Biochemist: The target is a bacterial DUF1801 domain-containing protein: MPMWSSAMVDSVEEFLDDYAPEVRALALGLRALVRKVVPDAAEKLHRPWRTIAYGRTRKFCAIAPHQAWVNLQFHNGATLEDPTGLLEGTGKSMRHVKVTTLADLEDERVATLLRQAAEGAA

The starting nanobody, numbered sequentially, is: QVQLQESGGGLVQAGGSLRLSCTTSGLTSSIKTMSWFRQAPGEEREFVGAINLENGATDYADSVKGRFTISRDNAKNTFYLQMNSLKTEDTAVYYCAAASYNFPHDDEDMDYWGQGTQVTVSS

Predicted starting complex, target first:
Amino acid sequence: MPMWSSAMVDSVEEFLDDYAPEVRALALGLRALVRKVVPDAAEKLHRPWRTIAYGRTRKFCAIAPHQAWVNLQFHNGATLEDPTGLLEGTGKSMRHVKVTTLADLEDERVATLLRQAAEGAA
Amino acid sequence: QVQLQESGGGLVQAGGSLRLSCTTSGLTSSIKTMSWFRQAPGEEREFVGAINLENGATDYADSVKGRFTISRDNAKNTFYLQMNSLKTEDTAVYYCAAASYNFPHDDEDMDYWGQGTQVTVSS
């Protein structure tokens, strides 16, 4: 394969190479979930800030990998309905869900939060 | 209780330089971002630049890149905005802001704000 034919490397996948395989898998799983739930979301990588942001008319969430987990951050998280207390955080408006296992990606409450956040950003 | 106070604003000729200060108190380890914003009369507040408090990385709006530099002095609990090669378009009230998340670009994501300092660039 010619070297120049690989110029179309996915920058999010390249960025995630900095992380352990488990964290990379969680982040890619979250990326797939966001794309499934909000297929019209625009994706933007902020390398210095180590986040993958998603927006429609406005931003609504971001994927922030850490050493051993990944946070799914919600820009207006304080306004989201969260009856079981899945959201964490102390910001004025931002909240996050801490994702530590692939099974966490199957939790319908995460998809429900994503739908709410995206609807607020339409 | 986090408090932010800008200083160093004033009148300067185009092509000149000015250094703004943001003095902080009560800044906790949960604060991850310090950003500068500005607002000209009749315009929306716009991002100028930011520093990531965990790793020292900076980011700047395209309109100021190469002319403005953010730095910090931990001993004085102060952040600086060095503004060089000033243009009349840089005239605005400048604000410093802080947030507990690593997302510096939107004023809606900021948790704490200073009162602002006026910068006026004359031709």

Structural biologist: Every structure and outcome here is computed, and none is measured.

Biochemist: Good or bad for binding: I51F, S100A, E108M and D111E together?

Structural biologist: Bad, by prediction. The mutant has no reliable pose. Three of the original residues only graze the target, but D111 in CDR3 hydrogen-bonds to the target's K92 backbone, which a longer glutamate might overshoot.

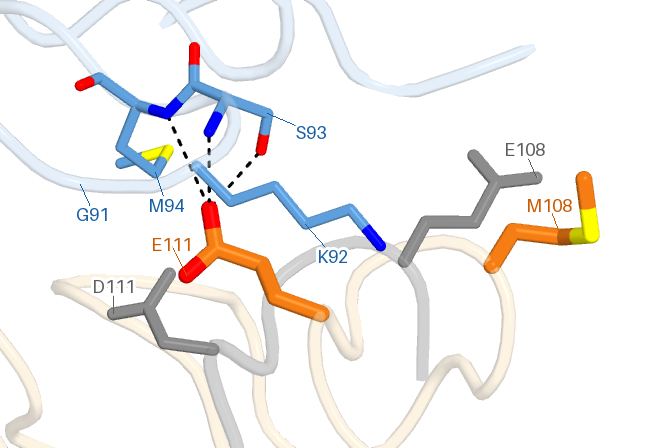
D111E and E108M near target G91, K92 and S93, with old side chains gray, new ones orange and target residues blue. Each close-up shows one of several predicted models, with close polar atoms joined by dashes; the discussion ignores those that don't recur across predictions.

Biochemist: Do S100Y, Y101A and D106A leave binding intact?

Structural biologist: No, predicted binding suffers badly, and the pose is uncertain. In CDR3, Y101 lies against target Q73, M94, R95 and H96, while D106 forms a salt bridge with target K59. Alanines offer neither the ring nor the charge.

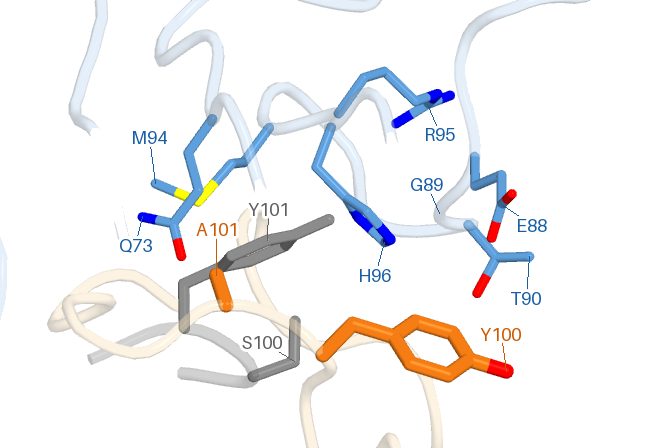
Y101A and S100Y near target Q73, M94 and H96.

Biochemist: Do P104F and D111N tend to improve or spoil binding?

Structural biologist: They tend to spoil it in the model, which cannot place the mutant confidently. P104 rests on target W49 and may stiffen CDR3, while asparagine removes D111's charge beside target K92.

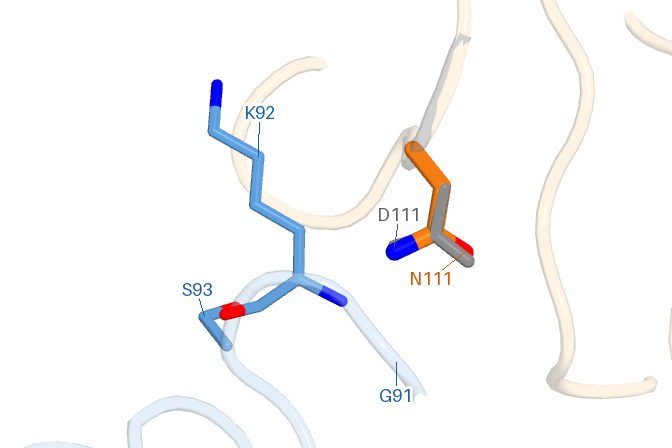
D111N, overlaid on the parent's pose, near target G91 and K92.

Biochemist: N52V with D109E: good or bad?

Structural biologist: Very bad, as computed, with no dependable pose. Valine cannot make the hydrogen bond from N52, in CDR2, to the target's P48 backbone. Glutamate keeps the charge that pairs D109 with target K59 but reaches farther. Either could be responsible.

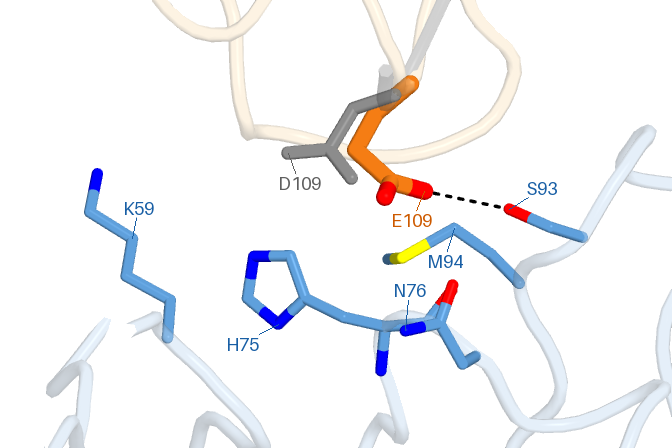
D109E near target K59, H75 and M94.

Biochemist: Does binding survive N52A, A57S, S100V and Y101V?

Structural biologist: No, it is predicted to fall sharply, with no settled pose. The nanobody gives up side chains that hydrogen-bond to target P48 and H96, and valine probably covers much less surface than Y101.

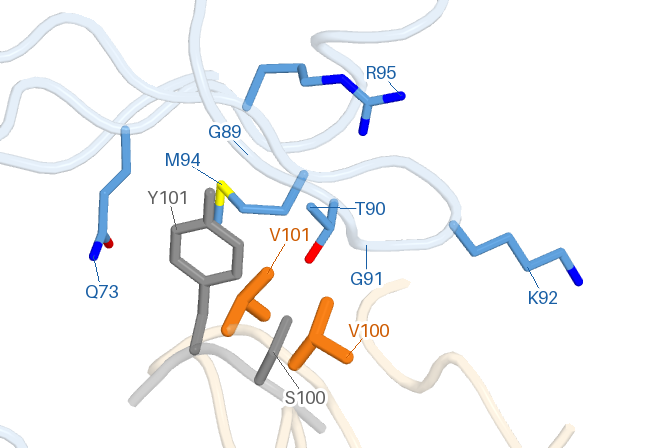
Y101V and S100V near target Q73, M94 and R95.

Biochemist: Would N102S and F103W improve or spoil it?

Structural biologist: They are expected to spoil it. S102 still touches target W49, and W103 adds target A62 and M94 to F103's partners, H46, A53, K59 and H75. These extra contacts don't explain the decline.

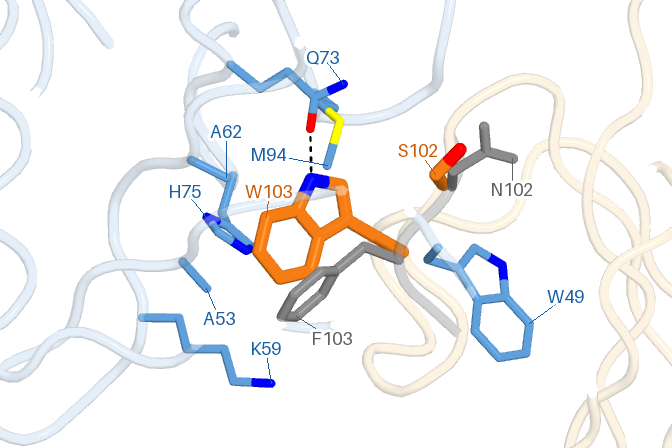
F103W and N102S near target W49, K59, A62 and H75.

Biochemist: Are Y101M, F103D and D106Q good or bad?

Structural biologist: Very bad, by prediction, and no convincing pose emerges. CDR3 loses two aromatic rings and the charge facing target K59. Putting aspartate where phenylalanine packs may also bury a charge.

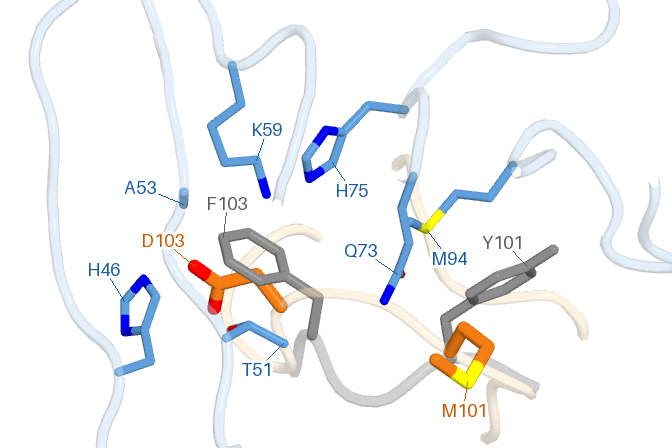
F103D and Y101M, overlaid on the parent's pose, near target H46, K59 and Q73.

Biochemist: Do T33N, A50L, N55F and D106E preserve binding?

Structural biologist: No, they impair modelled binding and leave the pose unresolved. The nanobody's T33, in CDR1, and A50, in CDR2, both touch target W49, so larger side chains might crowd that ring.

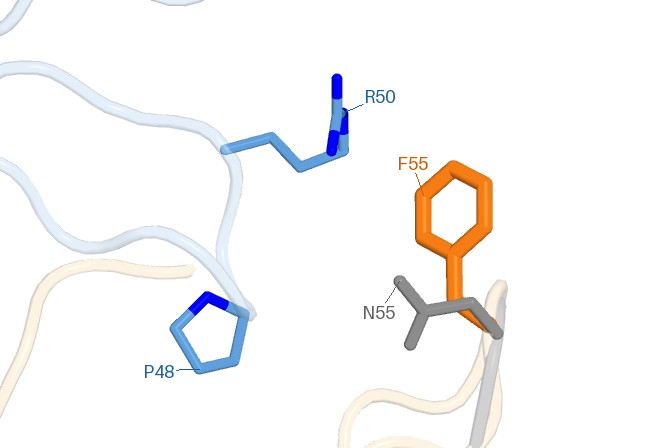
N55F, overlaid on the parent's pose, near target P48 and R50.

Biochemist: Which way do A57N, F103G and H105L push binding?

Structural biologist: They improve predicted binding greatly, and this becomes the parent sequence. N57 adds a hydrogen bond to the target's P48 backbone. G103 gives up the ring's contacts but bonds through its backbone to target T51. L105 packs against target M94, a fitting hydrophobic partner, where histidine merely brushed target H46.

The nanobody's D59 also gains a hydrogen bond to target W49, and its N102 backbone one to target Q73. Glycine may let CDR3 settle closer, though no change is tested alone.

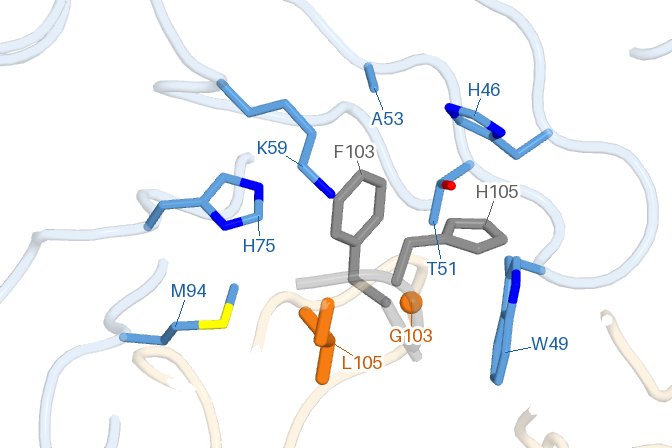
F103G and H105L near target H46, T51 and M94.

Biochemist: On that parent, are T33D, I51T, L105I and D111Y good or bad?

Structural biologist: Very bad in the prediction, which gives no trustworthy pose. Aspartate puts a charge beside target W49, tyrosine removes the carboxylate near target K92, and isoleucine may fit target M94 less well than leucine.

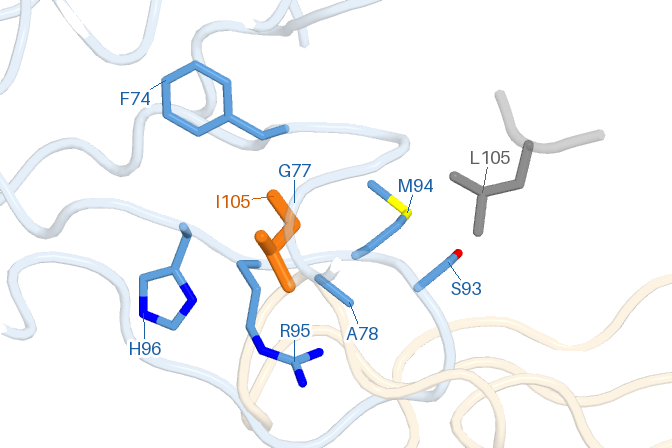
L105I, overlaid on the parent's pose, near target S93 and M94.

Biochemist: Do N102P and D109E leave binding intact?

Structural biologist: Yes, and they improve it in the model, so both enter the parent sequence. P102 still touches target T51 and packs against Q73 in place of the backbone hydrogen bond. E109 keeps aspartate's hydrogen bond to target H75 and contact with M94, and now packs against H75 too. Since D109E also appears in a poorer mutant, its effect may depend on the surrounding sequence.

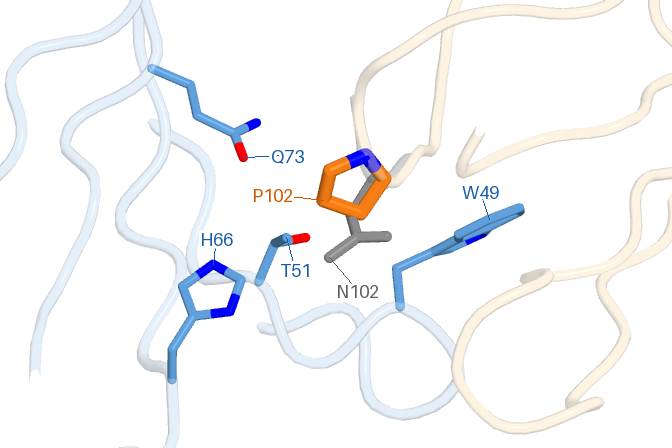
N102P near target T51 and Q73.

Biochemist: Do T33V, N55Y and S100R tend to help or hurt?

Structural biologist: They hurt predicted binding severely. V33 still touches target W49, Y55 gains packing on target R50, and R100 only skims the target. But the nanobody's N57, D59 and G103 lose their hydrogen bonds to target P48, W49 and T51, which probably outweighs that gain.

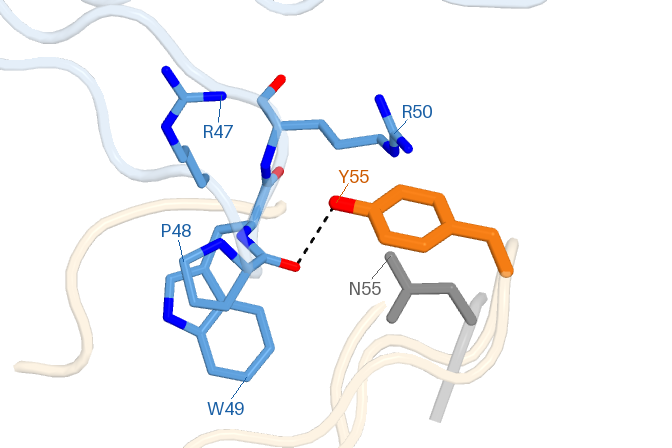
N55Y near target P48 and R50.

Biochemist: Good or bad: K32F, N52R and E54Y?

Structural biologist: Very bad, as modelled, with no clear pose. K32 and E54 have only glancing contacts, but N52 sits against target P48 and W49. Arginine there brings bulk and a positive charge that target R50 might repel.

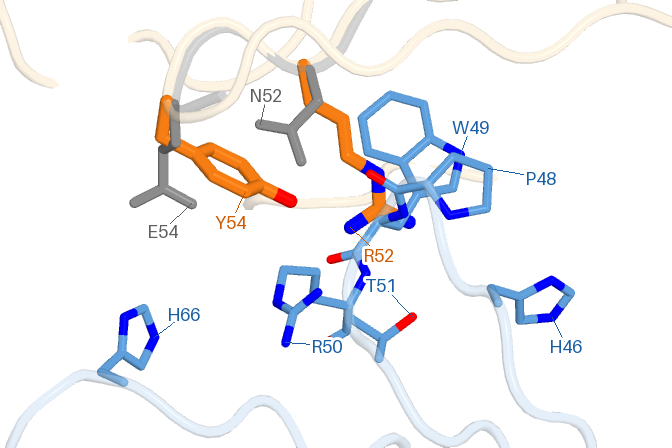
N52R and E54Y, overlaid on the parent's pose, near target W49, R50 and H66.

Biochemist: Is binding preserved with T33V and I51L?

Structural biologist: No, the predicted loss is large, and the contacts don't explain it. V33 still packs against target W49, and L51 grazes it as isoleucine does. Both mutants carrying T33V fare badly, so threonine's hydroxyl may matter.

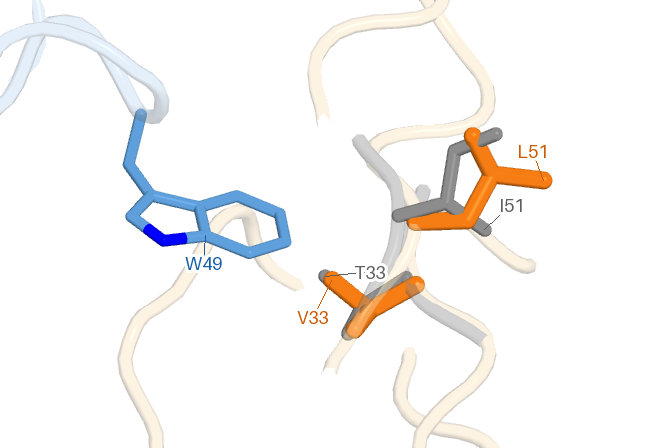
T33V and I51L near target W49.

Biochemist: Would Y101K and P102A improve or spoil binding?

Structural biologist: They are expected to spoil it badly, and the pose is doubtful. Lysine replaces the ring beside target R95 with a like charge, while alanine loses proline's rigidity next to target T51 and Q73.

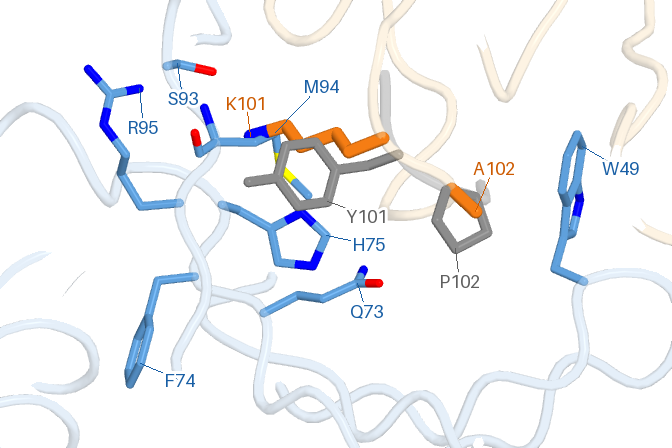
Y101K and P102A, overlaid on the parent's pose, near target Q73, M94 and R95.

Biochemist: What about N52L, N55Y, P102N and M110Y: good or bad?

Structural biologist: Good, by prediction, and all four enter the parent sequence. L52 loses the hydrogen bond to target P48 but packs against W49 and R50, so that bond appears dispensable. Y55 spreads across target Y19, R50 and Q67, where asparagine hardly makes contact. The restored N102 bonds to the target's W49 backbone and to Q73. Y110 only brushes the target.

The nanobody's K32 and E54 also engage target H66, and framework F47 meets target W49. The broader CDR2 surface plausibly helps, although N55Y's earlier showing suggests it depends on its neighbours.

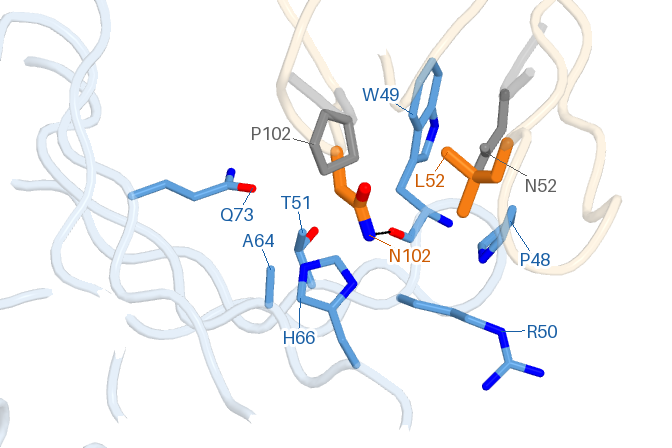
P102N and N52L near target W49, R50 and Q73.

Biochemist: Do N57Y and Y101L leave binding intact?

Structural biologist: No, computed binding drops steeply. Y57 packs against target P48 and W49 but loses asparagine's hydrogen bonds to P48 and R50. L101 still touches target Q73, M94 and H96, but loses R95 and the hydrogen bonds to M94 and H96. Packing alone seems a poor substitute.

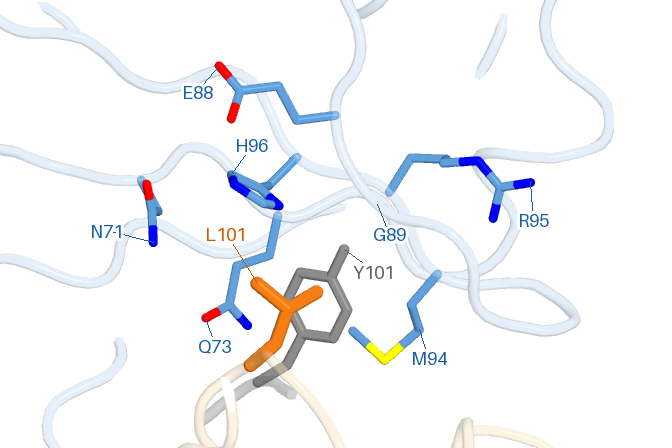
Y101L near target Q73, M94, R95 and H96.

Biochemist: Do Y55H and P104N tend to improve or spoil it?

Structural biologist: They spoil predicted binding considerably. The smaller H55 keeps target R50 but loses Y19 and Q67. N104 scarcely reaches target W49, whereas proline packs against both it and H46. Hydrogen bonds from the nanobody's N57 to target R50 and G103 to target T51 also vanish, suggesting that both loops shift.

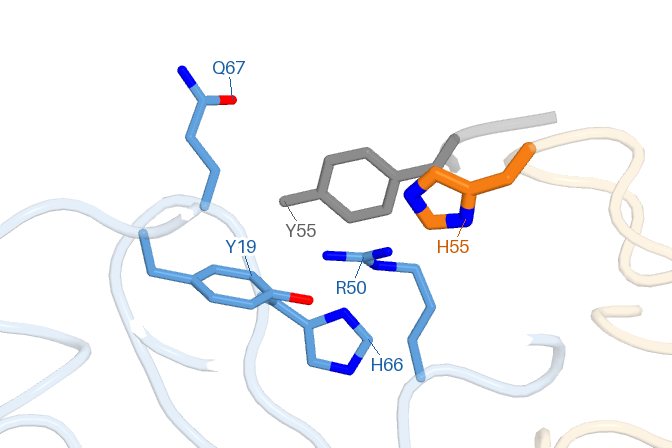
Y55H near target Y19, R50 and Q67.

Biochemist: Which design is best overall, and what does this target want?

Structural biologist: The best carries N52L, N55Y, A57N, F103G, H105L, D109E and M110Y. It is predicted to bind far better than the start, with a confidently modelled interface: QVQLQESGGGLVQAGGSLRLSCTTSGLTSSIKTMSWFRQAPGEEREFVGAILLEYGNTDYADSVKGRFTISRDNAKNTFYLQMNSLKTEDTAVYYCAAASYNGPLDDEEYDYWGQGTQVTVSS

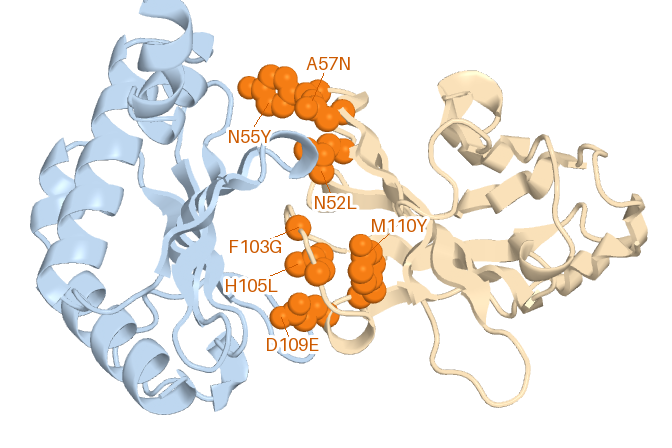
The final complex, with the target pale blue, the nanobody pale orange and side chains that differ from the start as orange spheres.

Structural biologist: The predictions favor surrounding target W49 with the nanobody's T33, F47, A50, L52 and P104, while D59 hydrogen-bonds to it. Around target R50, they favor a broad aromatic at 55 and a hydrogen-bonding asparagine at 57.

In CDR3, they favor tyrosine at 101 for both packing and hydrogen bonding around target M94 and H96, backbone bonds from N102 and G103 to target Q73 and T51, and leucine at 105 against target M94. Acidic D106 and E109 pair with target K59, and D111 holds the target's K92 backbone.

They disfavor replacing T33, Y101, P104, D106 or D111, putting positive charges beside the target's arginines, and adding bulk at the expense of hydrogen bonds. Every mutant combines several changes, so each of these preferences is an inference.